Antibody variants against a YokE-like PH domain-containing protein

The target was a YokE-like PH domain-containing protein from Bacillaceae: MQFIAKQPYVKVVRQVSVLEQKDTEEQRYMYLYEDKIVTRYREFSIEDVMDISYRLTGKKEKGMLYLHTLKGVYAYIIKSSPEQFIDAFKARTHSTIHRN

The starting binder was an antibody Fv, with its VH and VL chains each numbered sequentially: VH: QVQLVESGGGVVRPGRSLRLSCAASGFTFSDHTMNWVRQAPGKGLEWVAYIFFGGKYKYYRDSVKGRFTISRDDSKNTLYLQMNSLRTEDTAVYYCARIPGPEYWYYENLKYMDVWGLGTTVTVSS VL: DIVMTQSPLSLSVTPGEPASISCRSSQSLDRPNGHTQLDWYLQKPGHSPQLLIYLVSNRASGVPDRFSGSGSGTEYTLKISRVEAEDVGVYYCMQGTERPYTFGQGTKLEIK

The predicted pose of the binder on its target:
Amino acid sequence: MQFIAKQPYVKVVRQVSVLEQKDTEEQRYMYLYEDKIVTRYREFSIEDVMDISYRLTGKKEKGMLYLHTLKGVYAYIIKSSPEQFIDAFKARTHSTIHRN
Amino acid sequence: QVQLVESGGGVVRPGRSLRLSCAASGFTFSDHTMNWVRQAPGKGLEWVAYIFFGGKYKYYRDSVKGRFTISRDDSKNTLYLQMNSLRTEDTAVYYCARIPGPEYWYYENLKYMDVWGLGTTVTVSS
Amino acid sequence: DIVMTQSPLSLSVTPGEPASISCRSSQSLDRPNGHTQLDWYLQKPGHSPQLLIYLVSNRASGVPDRFSGSGSGTEYTLKISRVEAEDVGVYYCMQGTERPYTFGQGTKLEIK
Repeated sequence: MQFIAKQPYVKVVRQVSVLEQKDTEEQRYMYLYEDKIVTRYREFSIEDVMDISYRLTGKKEKGMLYLHTLKGVYAYIIKSSPEQFIDAFKARTHSTIHRN
Repeated sequence: QVQLVESGGGVVRPGRSLRLSCAASGFTFSDHTMNWVRQAPGKGLEWVAYIFFGGKYKYYRDSVKGRFTISRDDSKNTLYLQMNSLRTEDTAVYYCARIPGPEYWYYENLKYMDVWGLGTTVTVSS
Repeated sequence: DIVMTQSPLSLSVTPGEPASISCRSSQSLDRPNGHTQLDWYLQKPGHSPQLLIYLVSNRASGVPDRFSGSGSGTEYTLKISRVEAEDVGVYYCMQGTERPYTFGQGTKLEIK
């Protein structure tokens, strides 16, 4: 199987024990295919993804990527710019630029 | 202290328009996704719309889609709801409400509203 | 649309006694890779709603520990271990899983 683009993202895993709560980070990837976007535990049909947006904070390398879907918005922690992934998405879907 | 104050409610006839405002203070307004929630007299809460931080992405319940427009002006720390073609079933107290900001980004798809405004009353009657 | 059904719709409680409010969703709110978006709000008489419990079981800032939330799938519960006079009002659950985001019909809590 060939993917068109990939975007690294991080899943924060919260571990709670009797005495403490701590967070760890797991490195994950989302993959753009011709007809879908695939994450670790979820697939999105391209037709269900209306748009992809993002916000970088702090050092411009940390932020959130947002998949705007028919059922809701799914957010992913990112540590690298998603612009290449978003450009590949737009090239495949012929998504309209007008978002009012 | 964090505060949301709505204004612009009133009594209007069906088919008319009103514009609600929600003034925010005590926090970085531009970092937050914002909601409108309404409550008809003697009834429960009903989500109306939200607007994503940045203002580009807006979502509505079906019964108001095409009639209501949510917007924001981050330079004025203000959320708006333009309500056109008002109907009697739009009669309610309208609240603005905030979703938590970036310090809570460990929780994907946050939709809970941690700060609510005081409400402004809209009455649509003949 | 996900329909949220609360029971009971009205509850009359002697101060110091426990109370329990249930909230049922028309489909599972479980999320394989995230927190369940099920929240509880309290609207005291004459006031706007306030966040009580978020993401099933987390108390909002300033909420006493006599309030607790639990549940999974389609069944969720808010418990008050010892009801006090200040707890009077209408309790709403809300799901944030799918648009439109929906509330339960509310449970009015009164003191006997």

All structures and binding outcomes here were computed rather than measured.

The first design carried VH Tyr57→Leu/Tyr107→Gln, and in silico it had lower affinity than its parent, the best design so far. In CDR-H2, VH Tyr57 had hydrogen-bonded to target Asp51 and lain against Ser53 and His68, while VH Tyr107 in CDR-H3 had hydrogen-bonded to target Arg14. Leucine lacks both ring and hydroxyl, but the variant could not be placed reliably, and either substitution could have been responsible.

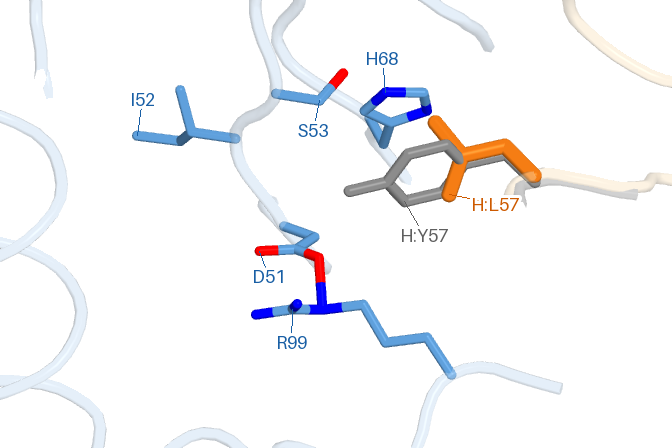
VH Tyr57→Leu overlaid on the parent's pose near target Asp51, Ser53 and His68, with the old side chain gray, the new one orange and target residues blue. Each close-up shows one of several predicted models, with close polar atoms joined by dashes; the discussion ignores those that don't recur across predictions.

With VH Phe53→Asn included, the binder was predicted to underperform the parent. This CDR-H2 ring had rested against target Arg55 and Tyr66. No dependable pose emerged, but a small amide is probably a poor replacement for a broad face that suits both arginine and aromatic neighbors.

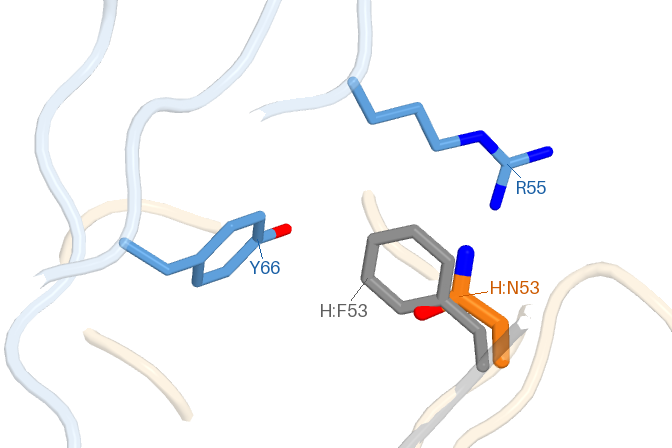
VH Phe53→Asn overlaid on the parent's pose, beside target Arg55 and Tyr66.

When the binder carried VH Glu108→Ile/VL Gly34→Pro, its predicted affinity fell. VH Glu108 in CDR-H3 had sat against target Ala75, and VL Gly34 in CDR-L1 had grazed target Lys11. Removing a charge or stiffening the loop might have hurt, though the modelled complex was too uncertain to say.

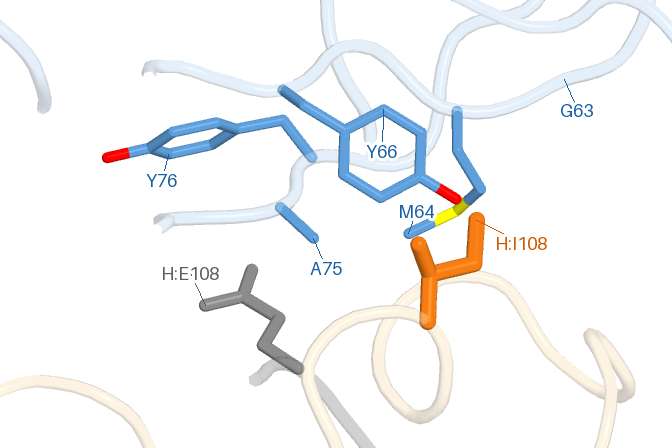
VH Glu108→Ile on the parent's pose, near target Met64, Tyr66 and Ala75.

In silico, VH Phe53→Pro/Trp105→Pro lowered affinity. Both rings had touched target Tyr66, with VH Phe53 also meeting target Arg55. The variant had no trustworthy pose, and this design alone could not apportion the loss between the prolines.

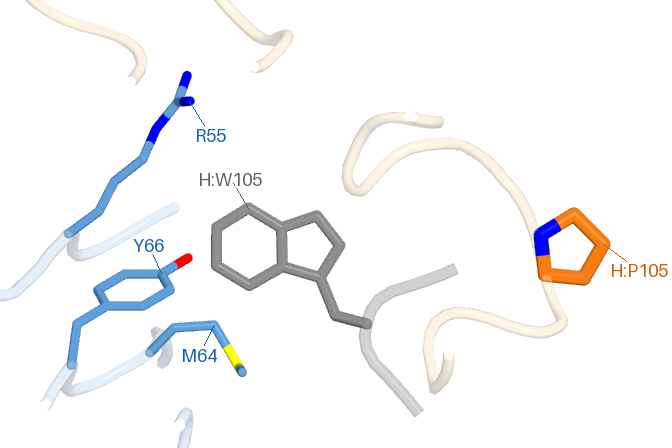
VH Trp105→Pro on the parent's pose, near target Arg55, Met64 and Tyr66.

With VH Trp105→Pro alone, the binder was predicted to outbind the parent, and it became the new parent. This CDR-H3 position traded target Tyr66 for Val12. Elsewhere, VH Asp31 exchanged its salt bridge to target Arg55 for a backbone hydrogen bond, and VL Asn33 lost its backbone bond to target Lys11. Proline may have favored a useful loop shape. The result also pointed to VH Phe53→Pro as the previous design's liability.

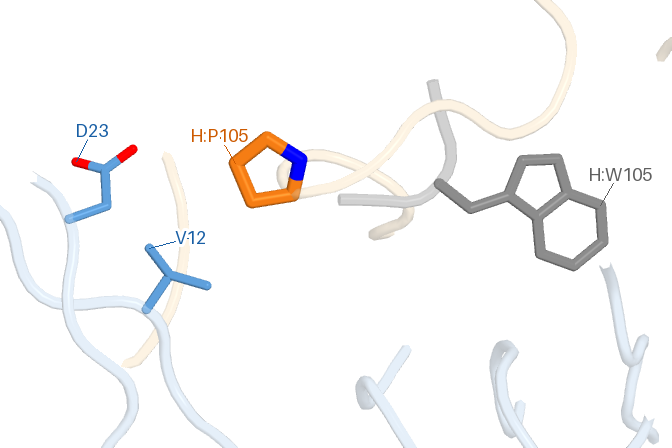
VH Trp105→Pro near target Val12 and Asp23, with the old binder laid onto the new pose.

When the binder carried VH Tyr50→Ile/VL Asn33→Gln, its predicted affinity fell sharply. VH Tyr50 in CDR-H2 had only brushed target Val73, and VL Asn33 in CDR-L1 had leaned on target Tyr41. Those modest contacts did not explain so large a drop, and there was no reliable new pose to consult.

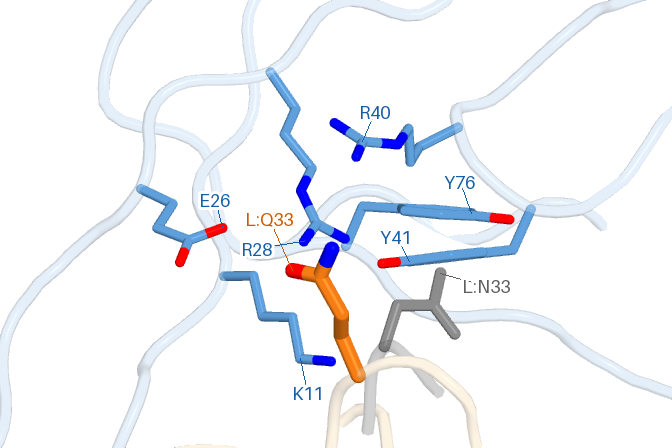
VL Asn33→Gln on the parent's pose, near target Lys11, Arg28 and Tyr41.

In silico, VH Lys56→His/Asn109→Met reduced affinity. VH Lys56 in CDR-H2 had formed a salt bridge with target Asp51, and VH Asn109 in CDR-H3 had touched target Val73. A mostly neutral histidine would probably weaken that bridge, but the new arrangement was uncertain and the methionine may also have contributed.

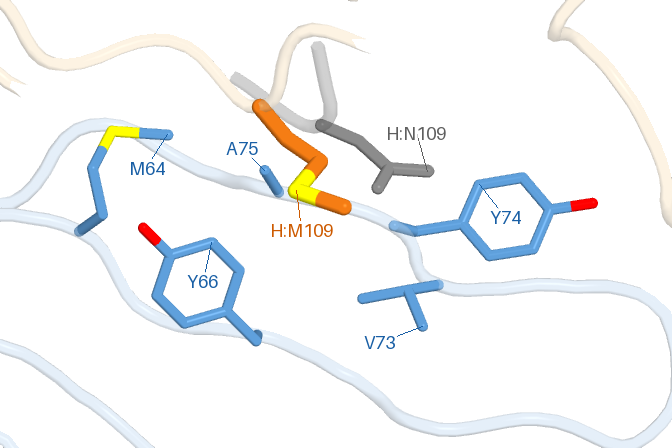
VH Asn109→Met beside target Val73, Tyr74 and Ala75.

With VH Tyr57→Asn/Glu108→Asn included, the binder was expected to trail the parent badly, and it found no convincing pose. VH Glu108 had only skimmed target Met64 and Ala75, whereas VH Tyr57 had engaged target Asp51, Ser53 and His68. That made the tyrosine the likelier loss, although the pair did not isolate it.

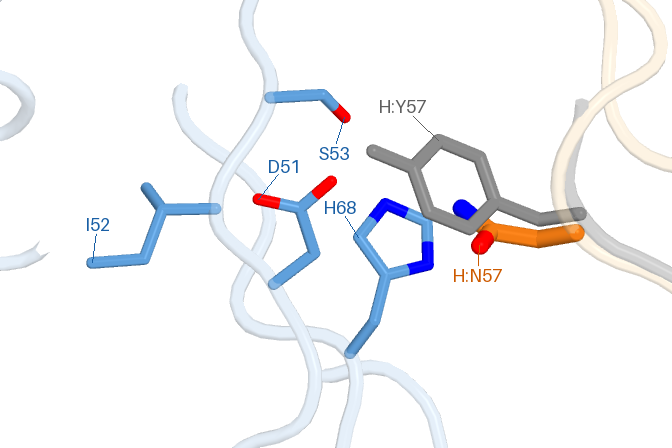
VH Tyr57→Asn on the parent's pose, near target Asp51, Ser53 and His68.

When the binder carried VL Asn33→Glu, its predicted affinity rose, and the substitution was kept. Asparagine had simply rested on target Tyr41. Glutamate preserved that contact, packed against and hydrogen-bonded to target Tyr9, and formed a salt bridge with target Arg28. Its extra reach and negative charge appeared to suit this patch of tyrosines and basic residues.

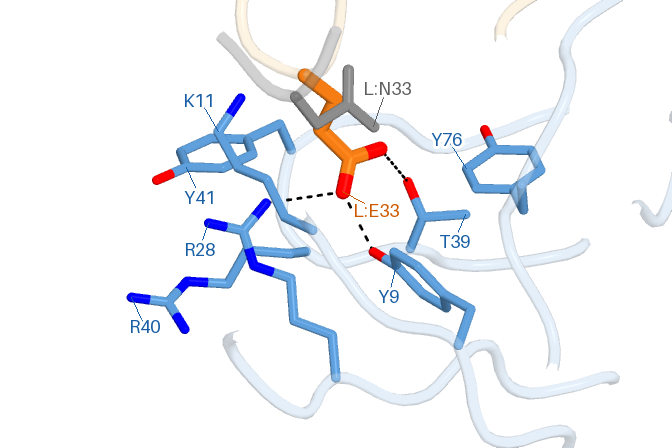
VL Asn33→Glu among target Tyr9, Arg28 and Tyr41.

In silico, VH Phe53→Ala/VL Glu33→Asp lowered affinity greatly. Alanine removed the ring that had met target Arg55 and Tyr66. Aspartate kept the charge but, being one carbon shorter, may have struggled to reach target Tyr9 and Arg28. The pose was unresolved, and the two effects could not be separated.

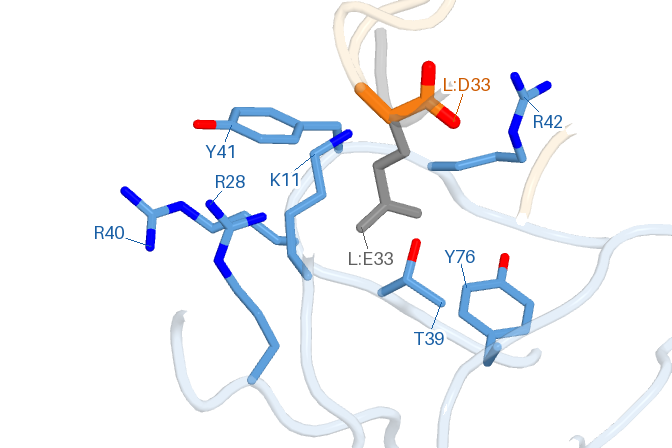
VL Glu33→Asp near target Arg28, Tyr41 and Arg42.

With VH Tyr57→Glu included, the binder was predicted to fall far short of the parent. The tyrosine had hydrogen-bonded to target Asp51 and covered Ser53 and His68. Although no reliable structure showed it, glutamate probably both gave up that packing and brought a negative charge up against the target's aspartate.

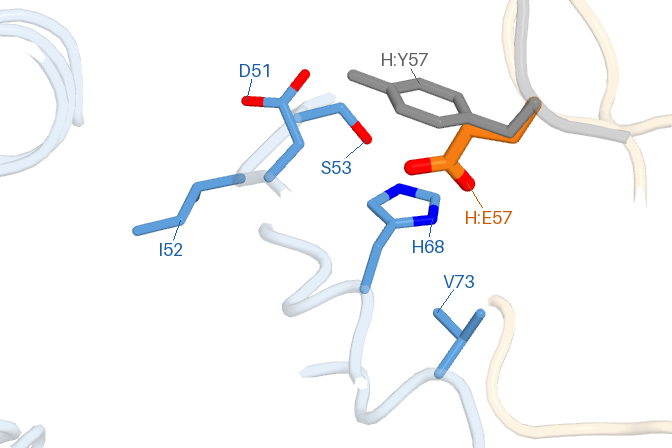
VH Tyr57→Glu on the parent's pose, near target Asp51, Ser53 and His68.

When the binder carried VH Pro105→Leu, its predicted affinity held roughly steady, and proline stayed. Contact with target Val12 gave way to a faint touch on Ile77. VH Tyr104 also lost a hydrogen bond to target Glu25, and VH Tyr107 left target Met64. Since leucine did about as well, the earlier gain may have owed more to removing tryptophan than to proline's rigidity.

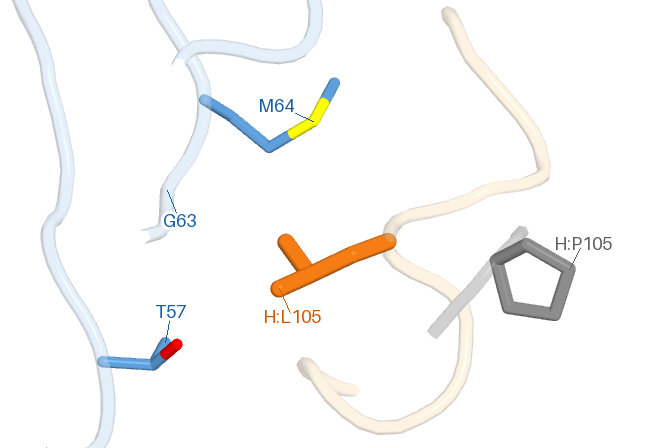
VH Pro105→Leu near target Thr57, Gly63 and Met64, with the old binder laid onto the new pose.

In silico, VL Glu33→Tyr weakened binding. Tyrosine lay against target Tyr41 and hydrogen-bonded to it, and its backbone bonded to target Lys11. However, the salt bridge to target Arg28 and the contacts with Tyr9 were gone, and the replacements apparently did not compensate.

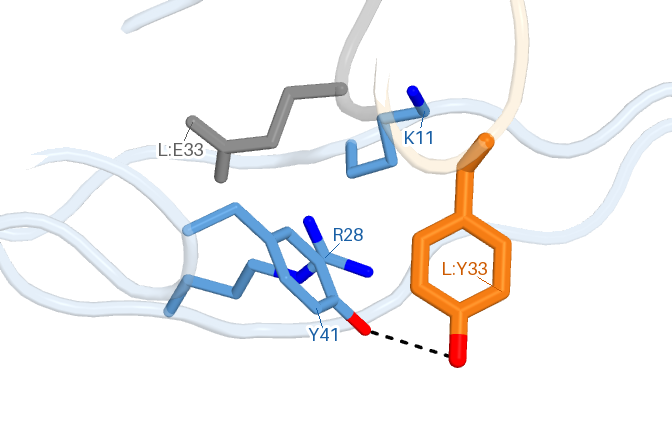
VL Glu33→Tyr near target Lys11, Arg28 and Tyr41, with the old binder laid onto the new pose.

With VL Glu33→Lys included, the binder was predicted to underperform the parent by a wide margin. It could not be positioned with confidence. Reversing the charge likely turned attraction to target Arg28 into repulsion, consistent with lysine faring worse than neutral tyrosine.

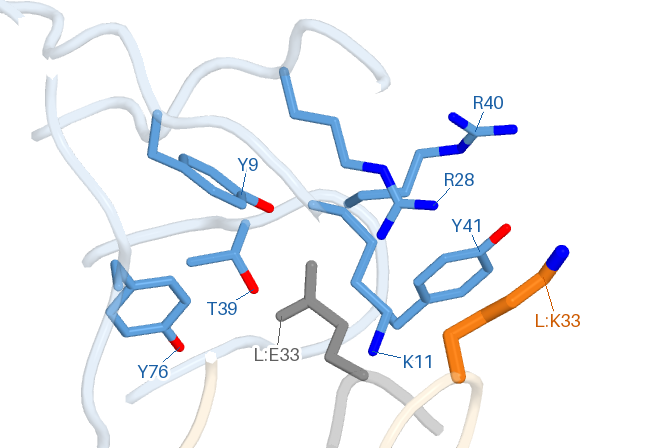
VL Glu33→Lys among target Tyr9, Lys11, Arg28 and Tyr41.

When the binder carried VH Phe53→Leu, its predicted affinity fell. Leucine still touched target Arg55 and Tyr66, while other contacts shifted: VH Glu108 gained a salt bridge to target Lys11, for example, and VH Tyr57 and Tyr59 slipped off target Ser53 and Met50, respectively. Hydrophobicity alone seemed insufficient here, perhaps because a flat ring meets arginine and tyrosine better than a branched chain does.

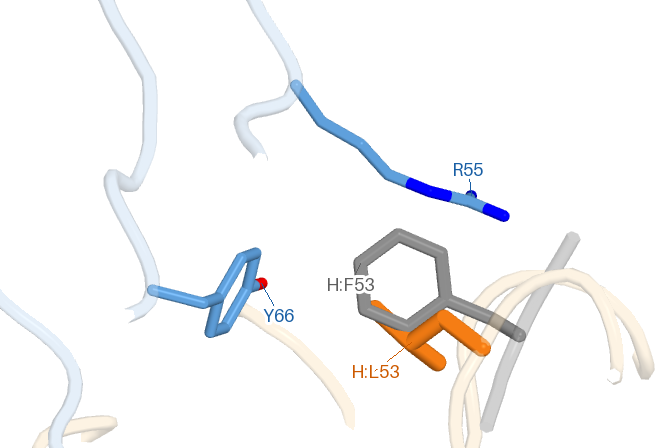
VH Phe53→Leu beside target Arg55 and Tyr66.

In silico, VL Gly34→Ser/Arg99→Phe raised affinity greatly, and both were carried forward. In CDR-L3, phenylalanine gave up arginine's hydrogen bonds to the backbone of target Thr69 and Leu70. It kept the backbone pairing with target Lys71 and the contact with Gly72, and added packing against Lys71. The serine lightly touched target Lys11, where glycine had made no lasting contact.

Nearby, VH Tyr50 settled against target Val73, VH Lys111 bonded to that residue's backbone, and VH Tyr59 moved its hydrogen bond from target His68 to the Thr69 backbone. VH Asp31 lost its backbone bond to target Arg55. A closer fit around the target's Lys71 loop was a plausible explanation, but neither substitution was tested alone.

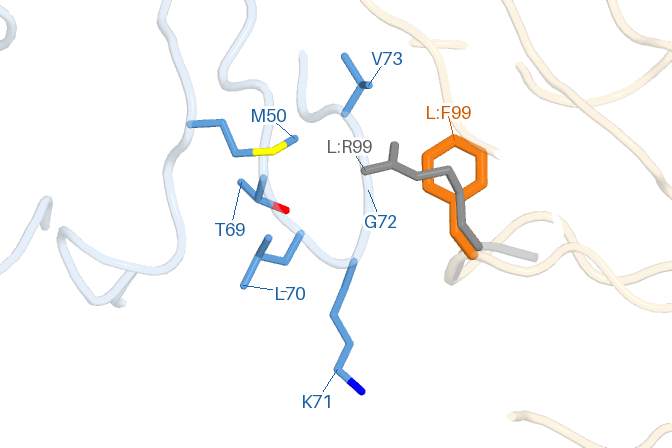
VL Arg99→Phe beside target Thr69, Leu70, Lys71 and Gly72.

With VH Tyr107→Leu/VL Arg31→Asp included, the binder was predicted to outbind the parent, and it took the parent's place. VL Arg31 in CDR-L1 had held a positive charge near target Arg42, and aspartate turned that encounter into a salt bridge. The leucine made no consistent contact where tyrosine had covered target Met64 and Ile77, but VH Glu108 picked up Ile77, and VH Asn109 gained target Tyr74 and a bond to the Ala75 backbone. VL Glu33 lost a backbone bond to target Lys11. The charge reversal offered the simplest explanation, though the CDR-H3 adjustments may have mattered too.

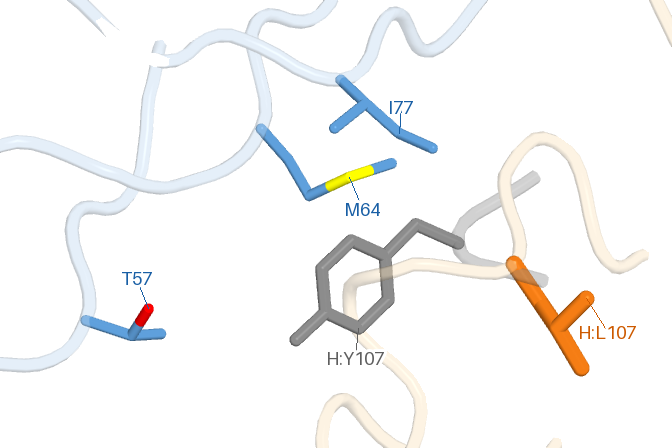
VH Tyr107→Leu near target Thr57, Met64 and Ile77.

When the binder carried VH Tyr106→Thr, its predicted affinity hardly moved, and the parent was retained. This CDR-H3 tyrosine had only grazed target Val12 and Ile77, whereas threonine nestled against Val12 and Arg14. Meanwhile, VH Asn109 left target Tyr74 and VL His35 lost a hydrogen bond to target Lys11, so gains and losses may have cancelled.

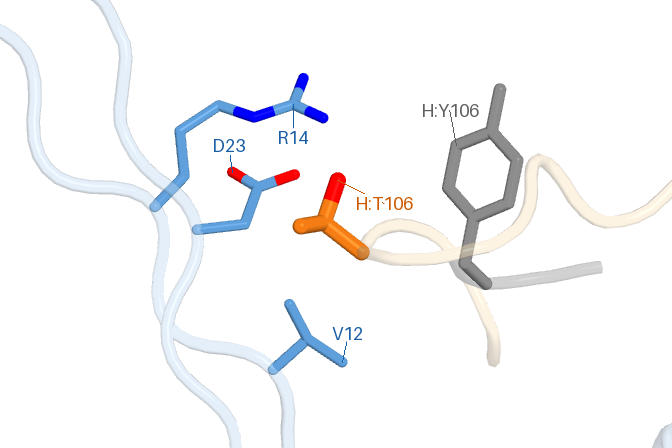
VH Tyr106→Thr near target Val12, Arg14 and Asp23, with the old binder laid onto the new pose.

The best design overall combined VH Trp105→Pro/Tyr107→Leu with VL Arg31→Asp/Asn33→Glu/Gly34→Ser/Arg99→Phe. It had a confidently modelled interface and was predicted to bind far better than the start.

Its sequence was: VH: QVQLVESGGGVVRPGRSLRLSCAASGFTFSDHTMNWVRQAPGKGLEWVAYIFFGGKYKYYRDSVKGRFTISRDDSKNTLYLQMNSLRTEDTAVYYCARIPGPEYPYLENLKYMDVWGLGTTVTVSS VL: DIVMTQSPLSLSVTPGEPASISCRSSQSLDDPESHTQLDWYLQKPGHSPQLLIYLVSNRASGVPDRFSGSGSGTEYTLKISRVEAEDVGVYYCMQGTEFPYTFGQGTKLEIK

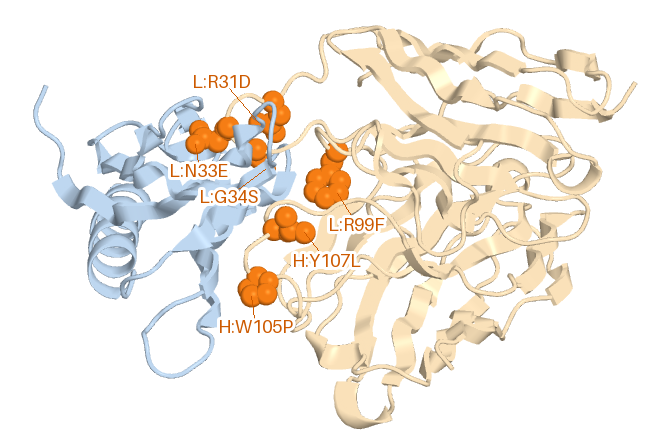
The final complex, with the target pale blue, the binder pale orange and side chains that differ from the start as orange spheres.

Taken together, the predictions favored aromatic CDR-H2 side chains across the target's strands. VH Phe53 met target Arg55 and Tyr66, where neither leucine nor asparagine matched it. VH Tyr57 supplied a ring for target Ser53 and His68 and a hydrogen bond for Asp51, and every design that replaced it fared worse. VH Tyr50, Phe52 and Tyr59 extended this surface over target Val73, though none was varied alone.

They also favored complementary charges. The clearest case was glutamate at VL 33, reaching target Arg28 and Tyr9. The final model further paired VL Asp31 with target Arg42, VL Glu98 with target Lys71, VH Asp31 with target Arg55, VH Glu108 with target Lys11, and VH Lys56 with target Asp51. Along the target from Thr69 to Ala75, it used backbone hydrogen bonds from VH Tyr59, Asn109 and Lys111 and from VL Phe99, whose ring arrived together with VL Ser34.

Large CDR-H3 rings seemed dispensable: proline or leucine served at VH 105, threonine was tolerated at VH 106, and the best design had leucine at VH 107. What the predictions discouraged was removing the ring at VH 53 or VH 57, placing an acid beside target Asp51, and pointing a positive charge at target Arg28 or, less certainly, Arg42.